# Shaping a nanobody against steroid delta-isomerase

The target, bacterial steroid delta-isomerase: MSYWDADAEYYAHPNDLLAKGADAIRQRHIARFQEPDLFGQLERRDVLGGFVIDHELVTRNFPGGKAQVKVVAIYELRHGKIARAWFIVGAPTPVE

The starting nanobody: EVQLVESGGGLVQPGGSLRLSCAASGFTFGNYVFAWFRQAPGKEREGVSGILPSLGYTYYADSVKGRFTISSDNAKNTVYLQMNSLRPEDTAVYYCARDFLLSGSNLDPDEWDYWGKGTLVTVSS

Folding the sequences together gives this model.
Amino acid sequence: MSYWDADAEYYAHPNDLLAKGADAIRQRHIARFQEPDLFGQLERRDVLGGFVIDHELVTRNFPGGKAQVKVVAIYELRHGKIARAWFIVGAPTPVE
Amino acid sequence: EVQLVESGGGLVQPGGSLRLSCAASGFTFGNYVFAWFRQAPGKEREGVSGILPSLGYTYYADSVKGRFTISSDNAKNTVYLQMNSLRPEDTAVYYCARDFLLSGSNLDPDEWDYWGKGTLVTVSS
């Protein structure tokens, strides 16, 4: 049901808190699922201590067109749930 | 501290022009999409124009196409809205907003994660 700790924090790396609490984070993801043609491709997952690091290639609709964004998602785990997450984004590139 | 500071609002006659600025600070400008929204008295906030500064992609609501131009100066972390041929129905408080690149962006106010305080534009004879 919930992968997020009740008090989880969701950051744009390094310090931009975008959402706090499992409910707010879930609402953020629900809005994403309503977007047509949205998809992400997991390219690599590393596990290092209490962290999971995902490398993704994400295609998004932006104002004026589609673009791809490379993403590194860093998840800190605590008691089997995500306690904090940070997202590093690359510069968007046009979709060919 | 995250800040979006709008300026350039004021009183203008129909057919006139104004240029709004949105100065951004306290975050990495390139990680975000920006938009202008407006709210007229007694109405809901609506999207006006959006920009992806890294690629120069722009979007305009039908009601402002051909009259308004959104742009950015990425070196100054600033977004602009040039408003030409203003009409009384353009009267509103104009807000600058940002959204993180992972949030596939449309002009739905519920998806935007930080808002400036707004600048008032009044178009009146």

The site spans target strands bearing L18, F62, F87 and V89, a helix with R28 and R32, and loops around P63 and P92. Numbering is sequential along each chain, with no antibody scheme.

None of these binders has been made or tested, so every structure and outcome is a prediction. Each step changes the nanobody and is compared with the reference, the best design so far, beginning with the starting sequence.

## Step 1

Q: What do F27Y, T58N, R98D and L101W do together? Binder F27 and T58 only graze the target, R98 forms a salt bridge with target D16, and L101 rests on target F62 and P92.

A: The modelled interface deteriorates. The pose shifts, with W101 reaching target Y10, R32 and F87, and the salt bridge disappears. Putting an acid near target D16 may contribute, but no substitution is isolated.

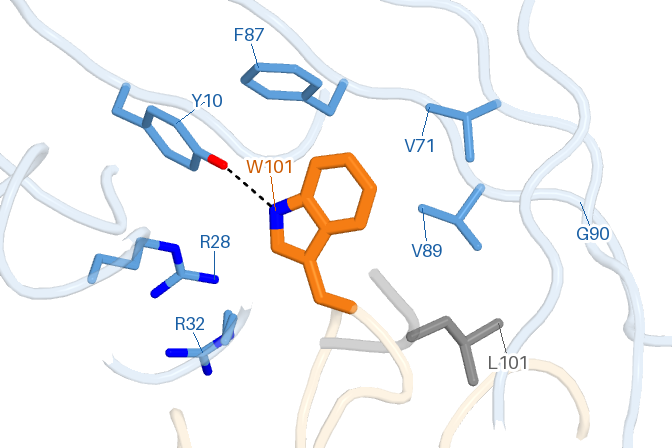
L101W near target Y10, R32 and F87, with the old side chain gray, the new one orange and target residues blue. Each close-up shows one of several predicted models, with close polar atoms joined by dashes; the text follows the consensus of the predictions, so the two can differ.

## Step 2

Q: Binder L52 lies against target F62 and P92, and S103 hydrogen-bonds to target R28. What follows from L52N with S103L?

A: The modelled interface deteriorates sharply, leaving no reliable pose. Asparagine may suit a nonpolar patch poorly, and leucine lacks serine's hydroxyl; either could matter.

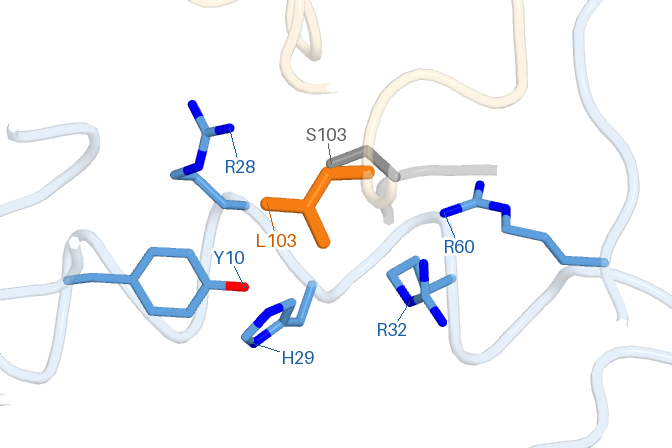
S103L near target R28, R32 and R60.

## Step 3

Q: How do Y57F and F100Y fare? Binder Y57 covers target G64 and G65 and hydrogen-bonds to the K66 backbone, while F100 nestles among target A12, L18, F87 and V89.

A: A large deterioration follows, and the model cannot place the binder with confidence. One hydroxyl is removed and another enters nonpolar surroundings, where it may lack a partner.

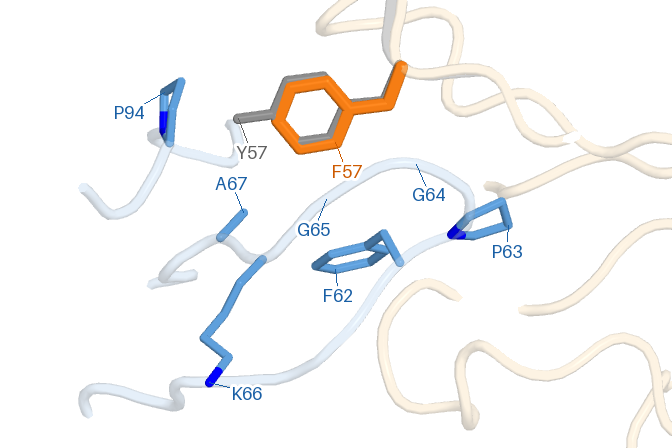
Y57F beside target G64, G65 and K66.

## Step 4

Q: Binder L55 lies along target P92, T93 and P94. What does L55A do?

A: The modelled interface deteriorates. Of those three contacts, alanine keeps only P92, and binder Y57 loses its hydrogen bond. Leucine's longer nonpolar side chain probably covers the prolines better.

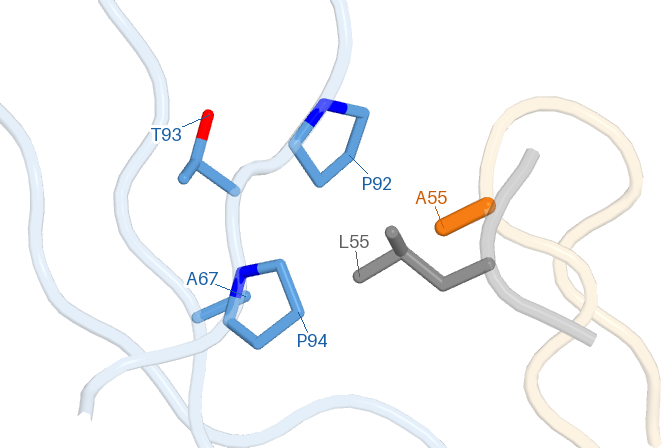
L55A beside target P92, T93 and P94.

## Step 5

Q: What about L55M, T58N, F100Y and S105T? Binder L55 meets the target's P92 loop, T58 brushes its P63 loop, and F100 contacts its L18 and F87. Binder S105 touches target P63 and pairs backbones with N61.

A: The modelled interface deteriorates greatly, with no dependable pose. F100Y recurs from step 3, making it a suspect, though it is never tried alone.

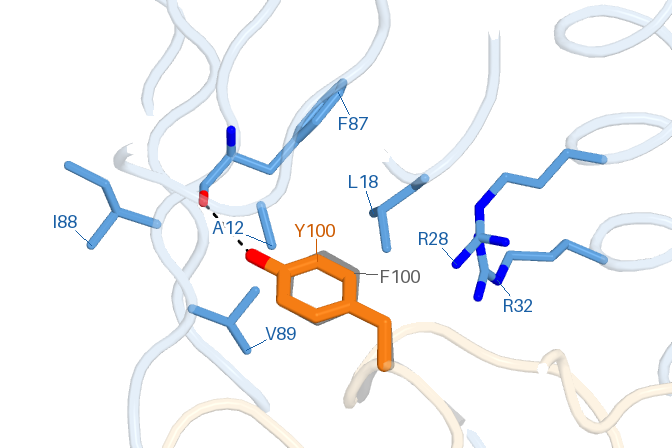
F100Y among target A12, L18, F87 and V89.

## Step 6

Q: Binder L101 contacts target F62 and P92, and G104 skims target E35, R60 and N61. What comes of L101R with G104L?

A: No convincing pose emerges, and the modelled interface deteriorates severely. A charge on a nonpolar patch could be responsible, as could added bulk where glycine lets CDR3 turn.

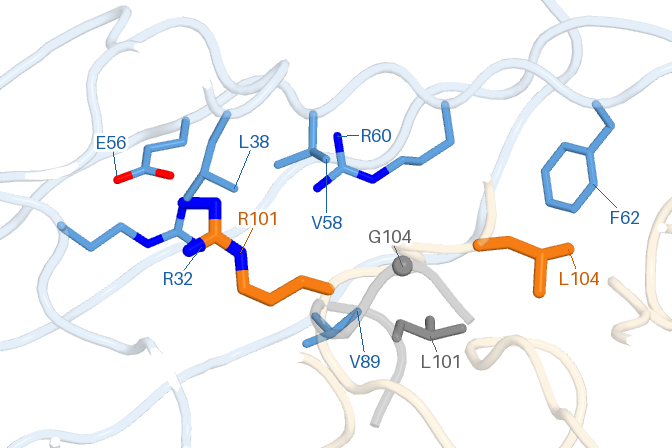
L101R and G104L near target R32, R60 and F62.

## Step 7

Q: And L101G with S105L? Binder L101 sits on target F62 and P92, while S105 touches target P63 and bonds to the N61 backbone.

A: Here the modelled interface deteriorates. G101 hardly reaches the target, and L105 contacts target F62 and P63 but lacks the backbone bond. Either loss might explain it.

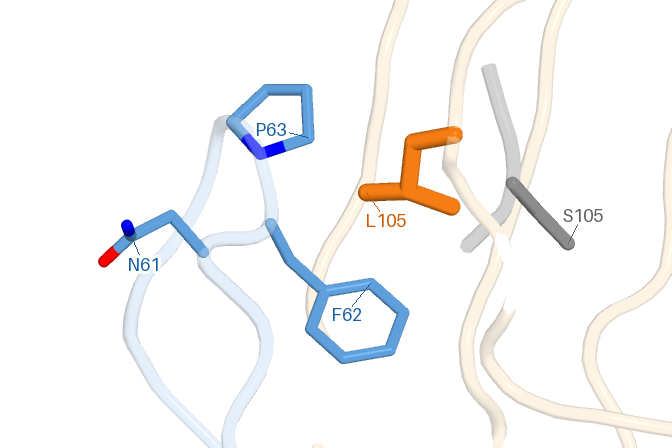
S105L beside target N61, F62 and P63.

## Step 8

Q: What does L101G do alone, removing the side chain that meets target F62 and P92?

A: The modelled interface holds about level, and the reference stays. The pose shifts, and binder N31 picks up target A91 and P92, perhaps compensating. This points to S105L as the cost in step 7, at least alongside G101.

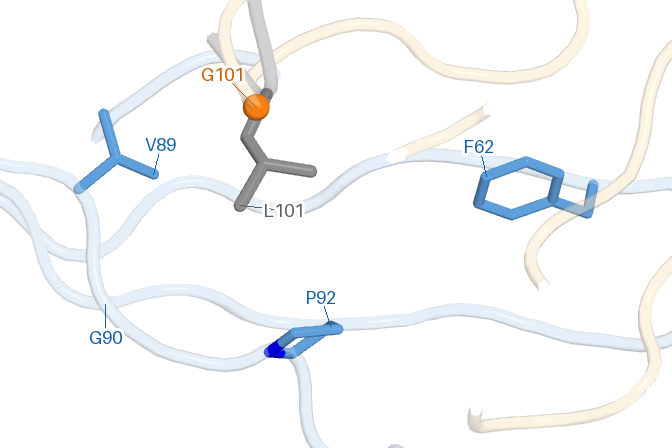
L101G near target F62, V89 and P92.

## Step 9

Q: What happens when L55K puts lysine where leucine touches target P92, T93 and P94?

A: This single substitution makes the modelled interface deteriorate drastically, and the pose becomes uncertain. Together with step 4, it suggests that the proline loop prefers a sizeable, uncharged partner.

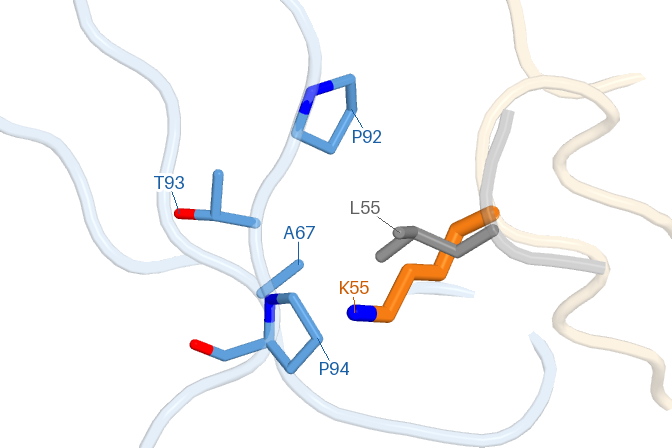
L55K near target P92 and P94, with the variant overlaid on the reference pose.

## Step 10

Q: Binder S105 meets target N61 and P63, and E111 touches target A31. How do S105Y and E111Y fare?

A: The modelled interface improves, and both substitutions enter the reference. Y105 keeps the backbone bond to target N61 while adding contact with F62. Y111 stays on target A31 and gains a backbone hydrogen bond with R32, which also forms a salt bridge with binder D113. Broader packing with the N61 bond intact may help, though neither tyrosine is isolated.

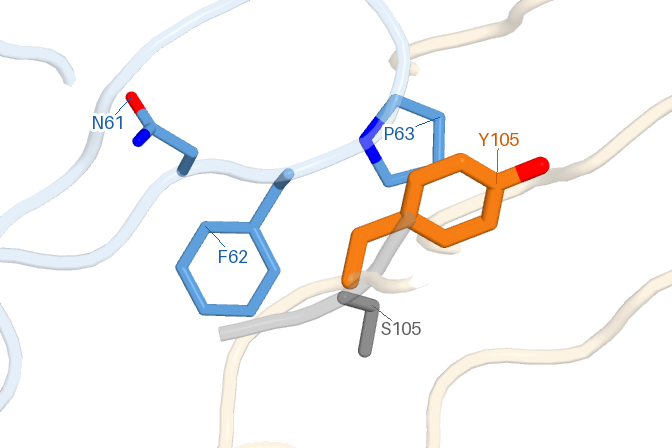
S105Y beside target N61, F62 and P63.

## Step 11

Q: What do L101F and Y105R bring? Binder L101 now touches target F62, V69, V89 and P92, and Y105 lies along target N61, F62 and P63.

A: The modelled interface deteriorates substantially. In a shifted pose, F101 moves to target Y10, F87 and V89, while R105 loses both the backbone bond and the ring's packing. Losing that grip is a plausible cause.

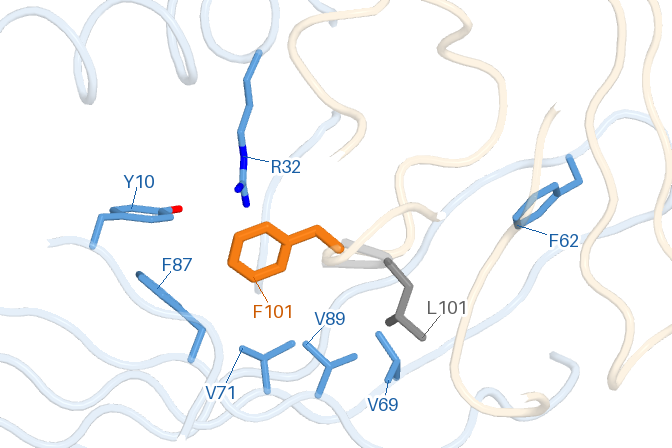
L101F near target Y10, F87 and V89.

## Step 12

Q: What results from N31Y, G50R, S54D and L101N? Binder N31 and L101 both contact target V89, while G50 and S54 lightly brush target P63 and P92, respectively.

A: The model finds no trustworthy pose, and the interface deteriorates heavily. Two new charges beside target prolines may fit poorly, but the causes cannot be separated.

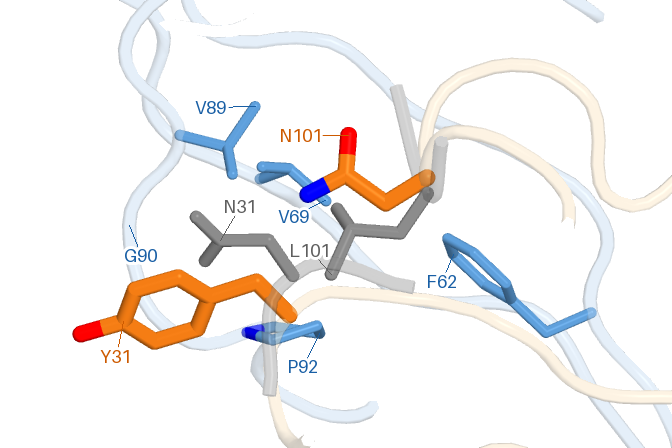
L101N and N31Y near target F62, V89 and P92, with the variant overlaid on the reference pose.

## Step 13

Q: Binder Y57 now rests on target P63, G64 and G65. What does Y57R do?

A: With this substitution the modelled interface improves, so it joins the reference. R57 hydrogen-bonds to the target's G64 backbone and reaches P94, although binder R98 loses its salt bridge. A long, flexible hydrogen-bond donor probably suits this loop's exposed backbone.

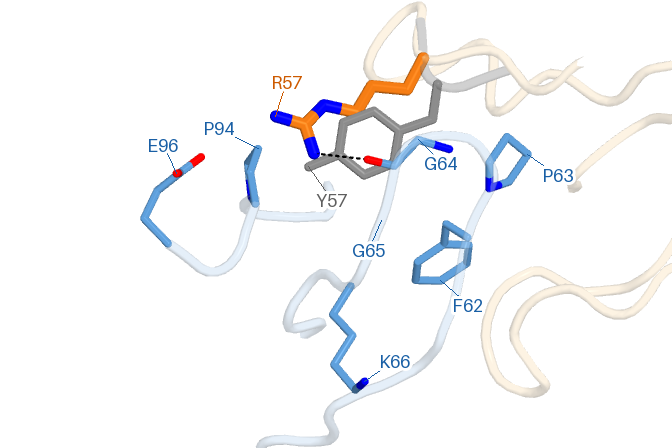
Y57R near target G64, G65 and P94.

## Step 14

Q: Binder S103 now leans on target R32, and N106 grazes target E35. What follows from S103T with N106R?

A: The modelled interface deteriorates markedly. T103 makes only glancing contacts, R106 hydrogen-bonds to target Q34, and binder Y111 loses its bond with target R32. Binder R98 regains its salt bridge, and the contacts do not explain so large a decline.

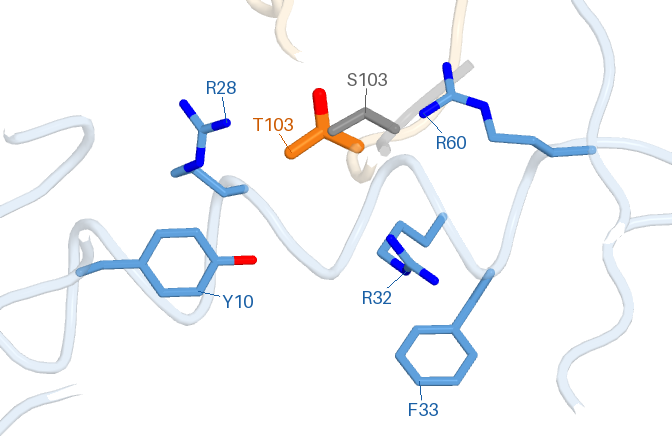
S103T near target R28, R32 and R60.

## Step 15

Q: What about L52I, R57S, L102M and D113W? Binder L52 touches target F62 and P92, and R57 bonds to target G64. Binder L102 meets target R60, V71 and F87, while D113 forms salt bridges with target R28 and R32.

A: The modelled interface deteriorates steeply, with no credible pose. Tryptophan cannot keep the salt bridges and serine lacks arginine's reach, but the reshaped nonpolar contacts could also contribute.

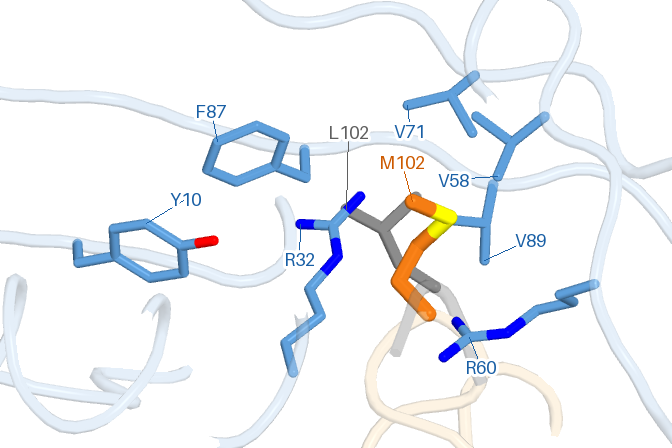
L102M among target V58, R60, V71 and F87.

## Step 16

Q: How do Y32F, Y59K, D99A and S103T fare? Binder Y32 hydrogen-bonds to target D16, Y59 touches target P63, D99 forms a salt bridge with target R32, and S103 leans on that same arginine.

A: The modelled interface improves, and all four pass into the reference. F32 settles on target L18, K59 stays on target P63, and A99 makes no lasting contact. T103 hydrogen-bonds to target R28, and binder R98 again pairs with target D16. These gains may outweigh the lost bonds, but credit cannot be assigned. Given step 14, S103T is compatible with either outcome, depending on its partners.

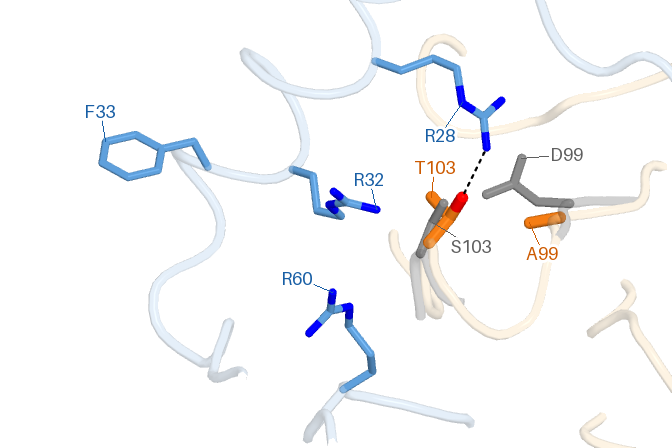
S103T and D99A near target R28, R32 and R60.

## Step 17

Q: Binder F27 only brushes target D16. What does F27H do?

A: The modelled interface deteriorates considerably. H27 has no stable target contact, and binder F32 leaves target L18. Direct contacts explain little; F27 may instead support the shape of CDR1.

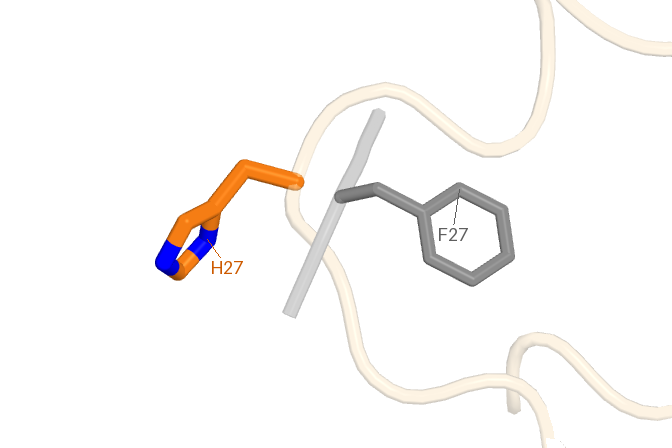
F27H, with the reference overlaid on the variant's pose and no target residue close enough to draw.

## Step 18

Q: Binder T58 skims target P63 and G64, and F100 sits among target A12, L18, F87 and V89. What comes of T58N with F100N?

A: The modelled interface again deteriorates greatly. N58 gains a backbone bond with target G64, but N100 scarcely touches the nonpolar patch, and binder F32 loses target L18. Losing the phenyl ring is the likelier cause, though T58N is never tried alone.

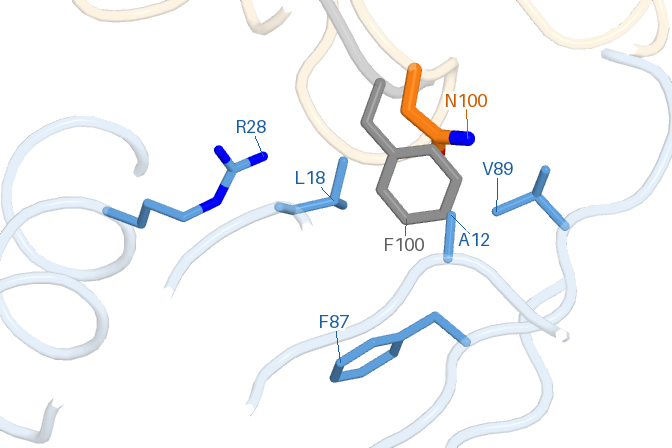
F100N among target A12, L18, F87 and V89.

## Step 19

Q: What do F100V, L101F, Y105L and D113Y do? Binder F100 and L101 cover the patch around target V89, Y105 lies along target N61 to P63, and D113 meets target L18 and R28.

A: The modelled interface deteriorates sharply, and the binder adopts a different pose. V100 moves to target R60 and F62, F101 to target R28 and R32, L105 to target D16, and Y113 to target F62 and P92. Changing several anchors together probably undoes the original fit.

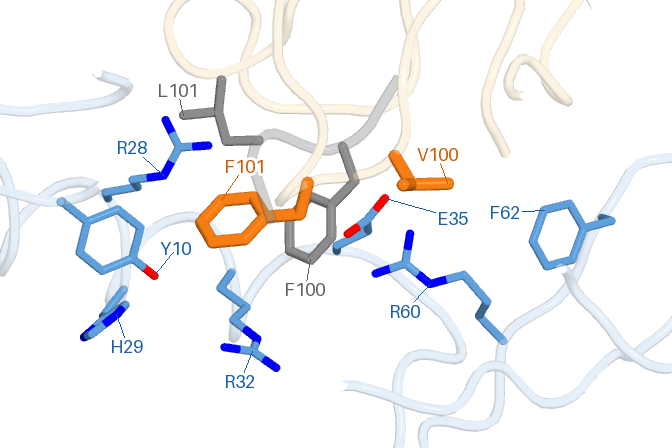
L101F and F100V near target R28, R32, R60 and F62, with the reference overlaid on the variant's pose.

## The resulting design

The best design overall comes from step 16: EVQLVESGGGLVQPGGSLRLSCAASGFTFGNFVFAWFRQAPGKEREGVSGILPSLGRTKYADSVKGRFTISSDNAKNTVYLQMNSLRPEDTAVYYCARAFLLTGYNLDPDYWDYWGKGTLVTVSS

It carries Y32F, Y57R, Y59K, D99A, S103T, S105Y and E111Y. Its interface is confidently modelled and greatly improved over the start.

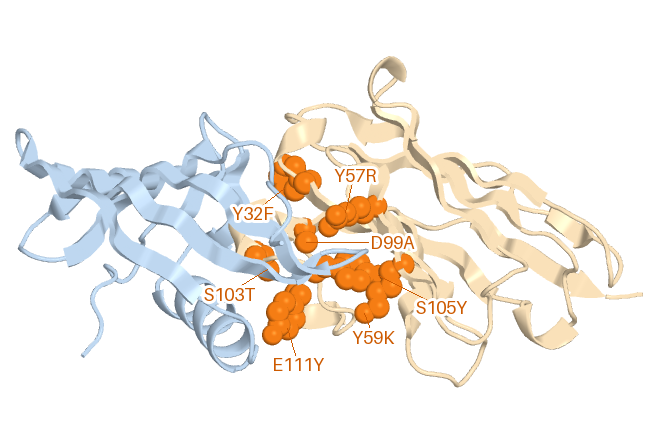
The final complex, with the target pale blue, the binder pale orange and the changed side chains as orange spheres.

## What this target wants

The predictions favor nonpolar side chains on the target's nonpolar surfaces: binder F100 on target A12, L18, F87 and V89, binder L102 on target V58 and F87, and binder L52 and L55 on the target's F62 and P92 region. Binder L101 lies there too, though glycine is tolerated in the starting design.

Along target N61 to G64, they favor binder Y105 with its backbone bond, and R57, the only gain traced to a single substitution. Around the edges, the best model pairs binder R98 with target D16, binder T103 and D113 with target R28, binder Y111 with target A31, and binder F32 with target L18.

The clearest things to avoid are alanine or lysine at binder position 55 and histidine at 27, despite that position's minimal contact. Replacing binder F100, or putting leucine or arginine at 105, also accompanies poorer predictions, though only in combinations.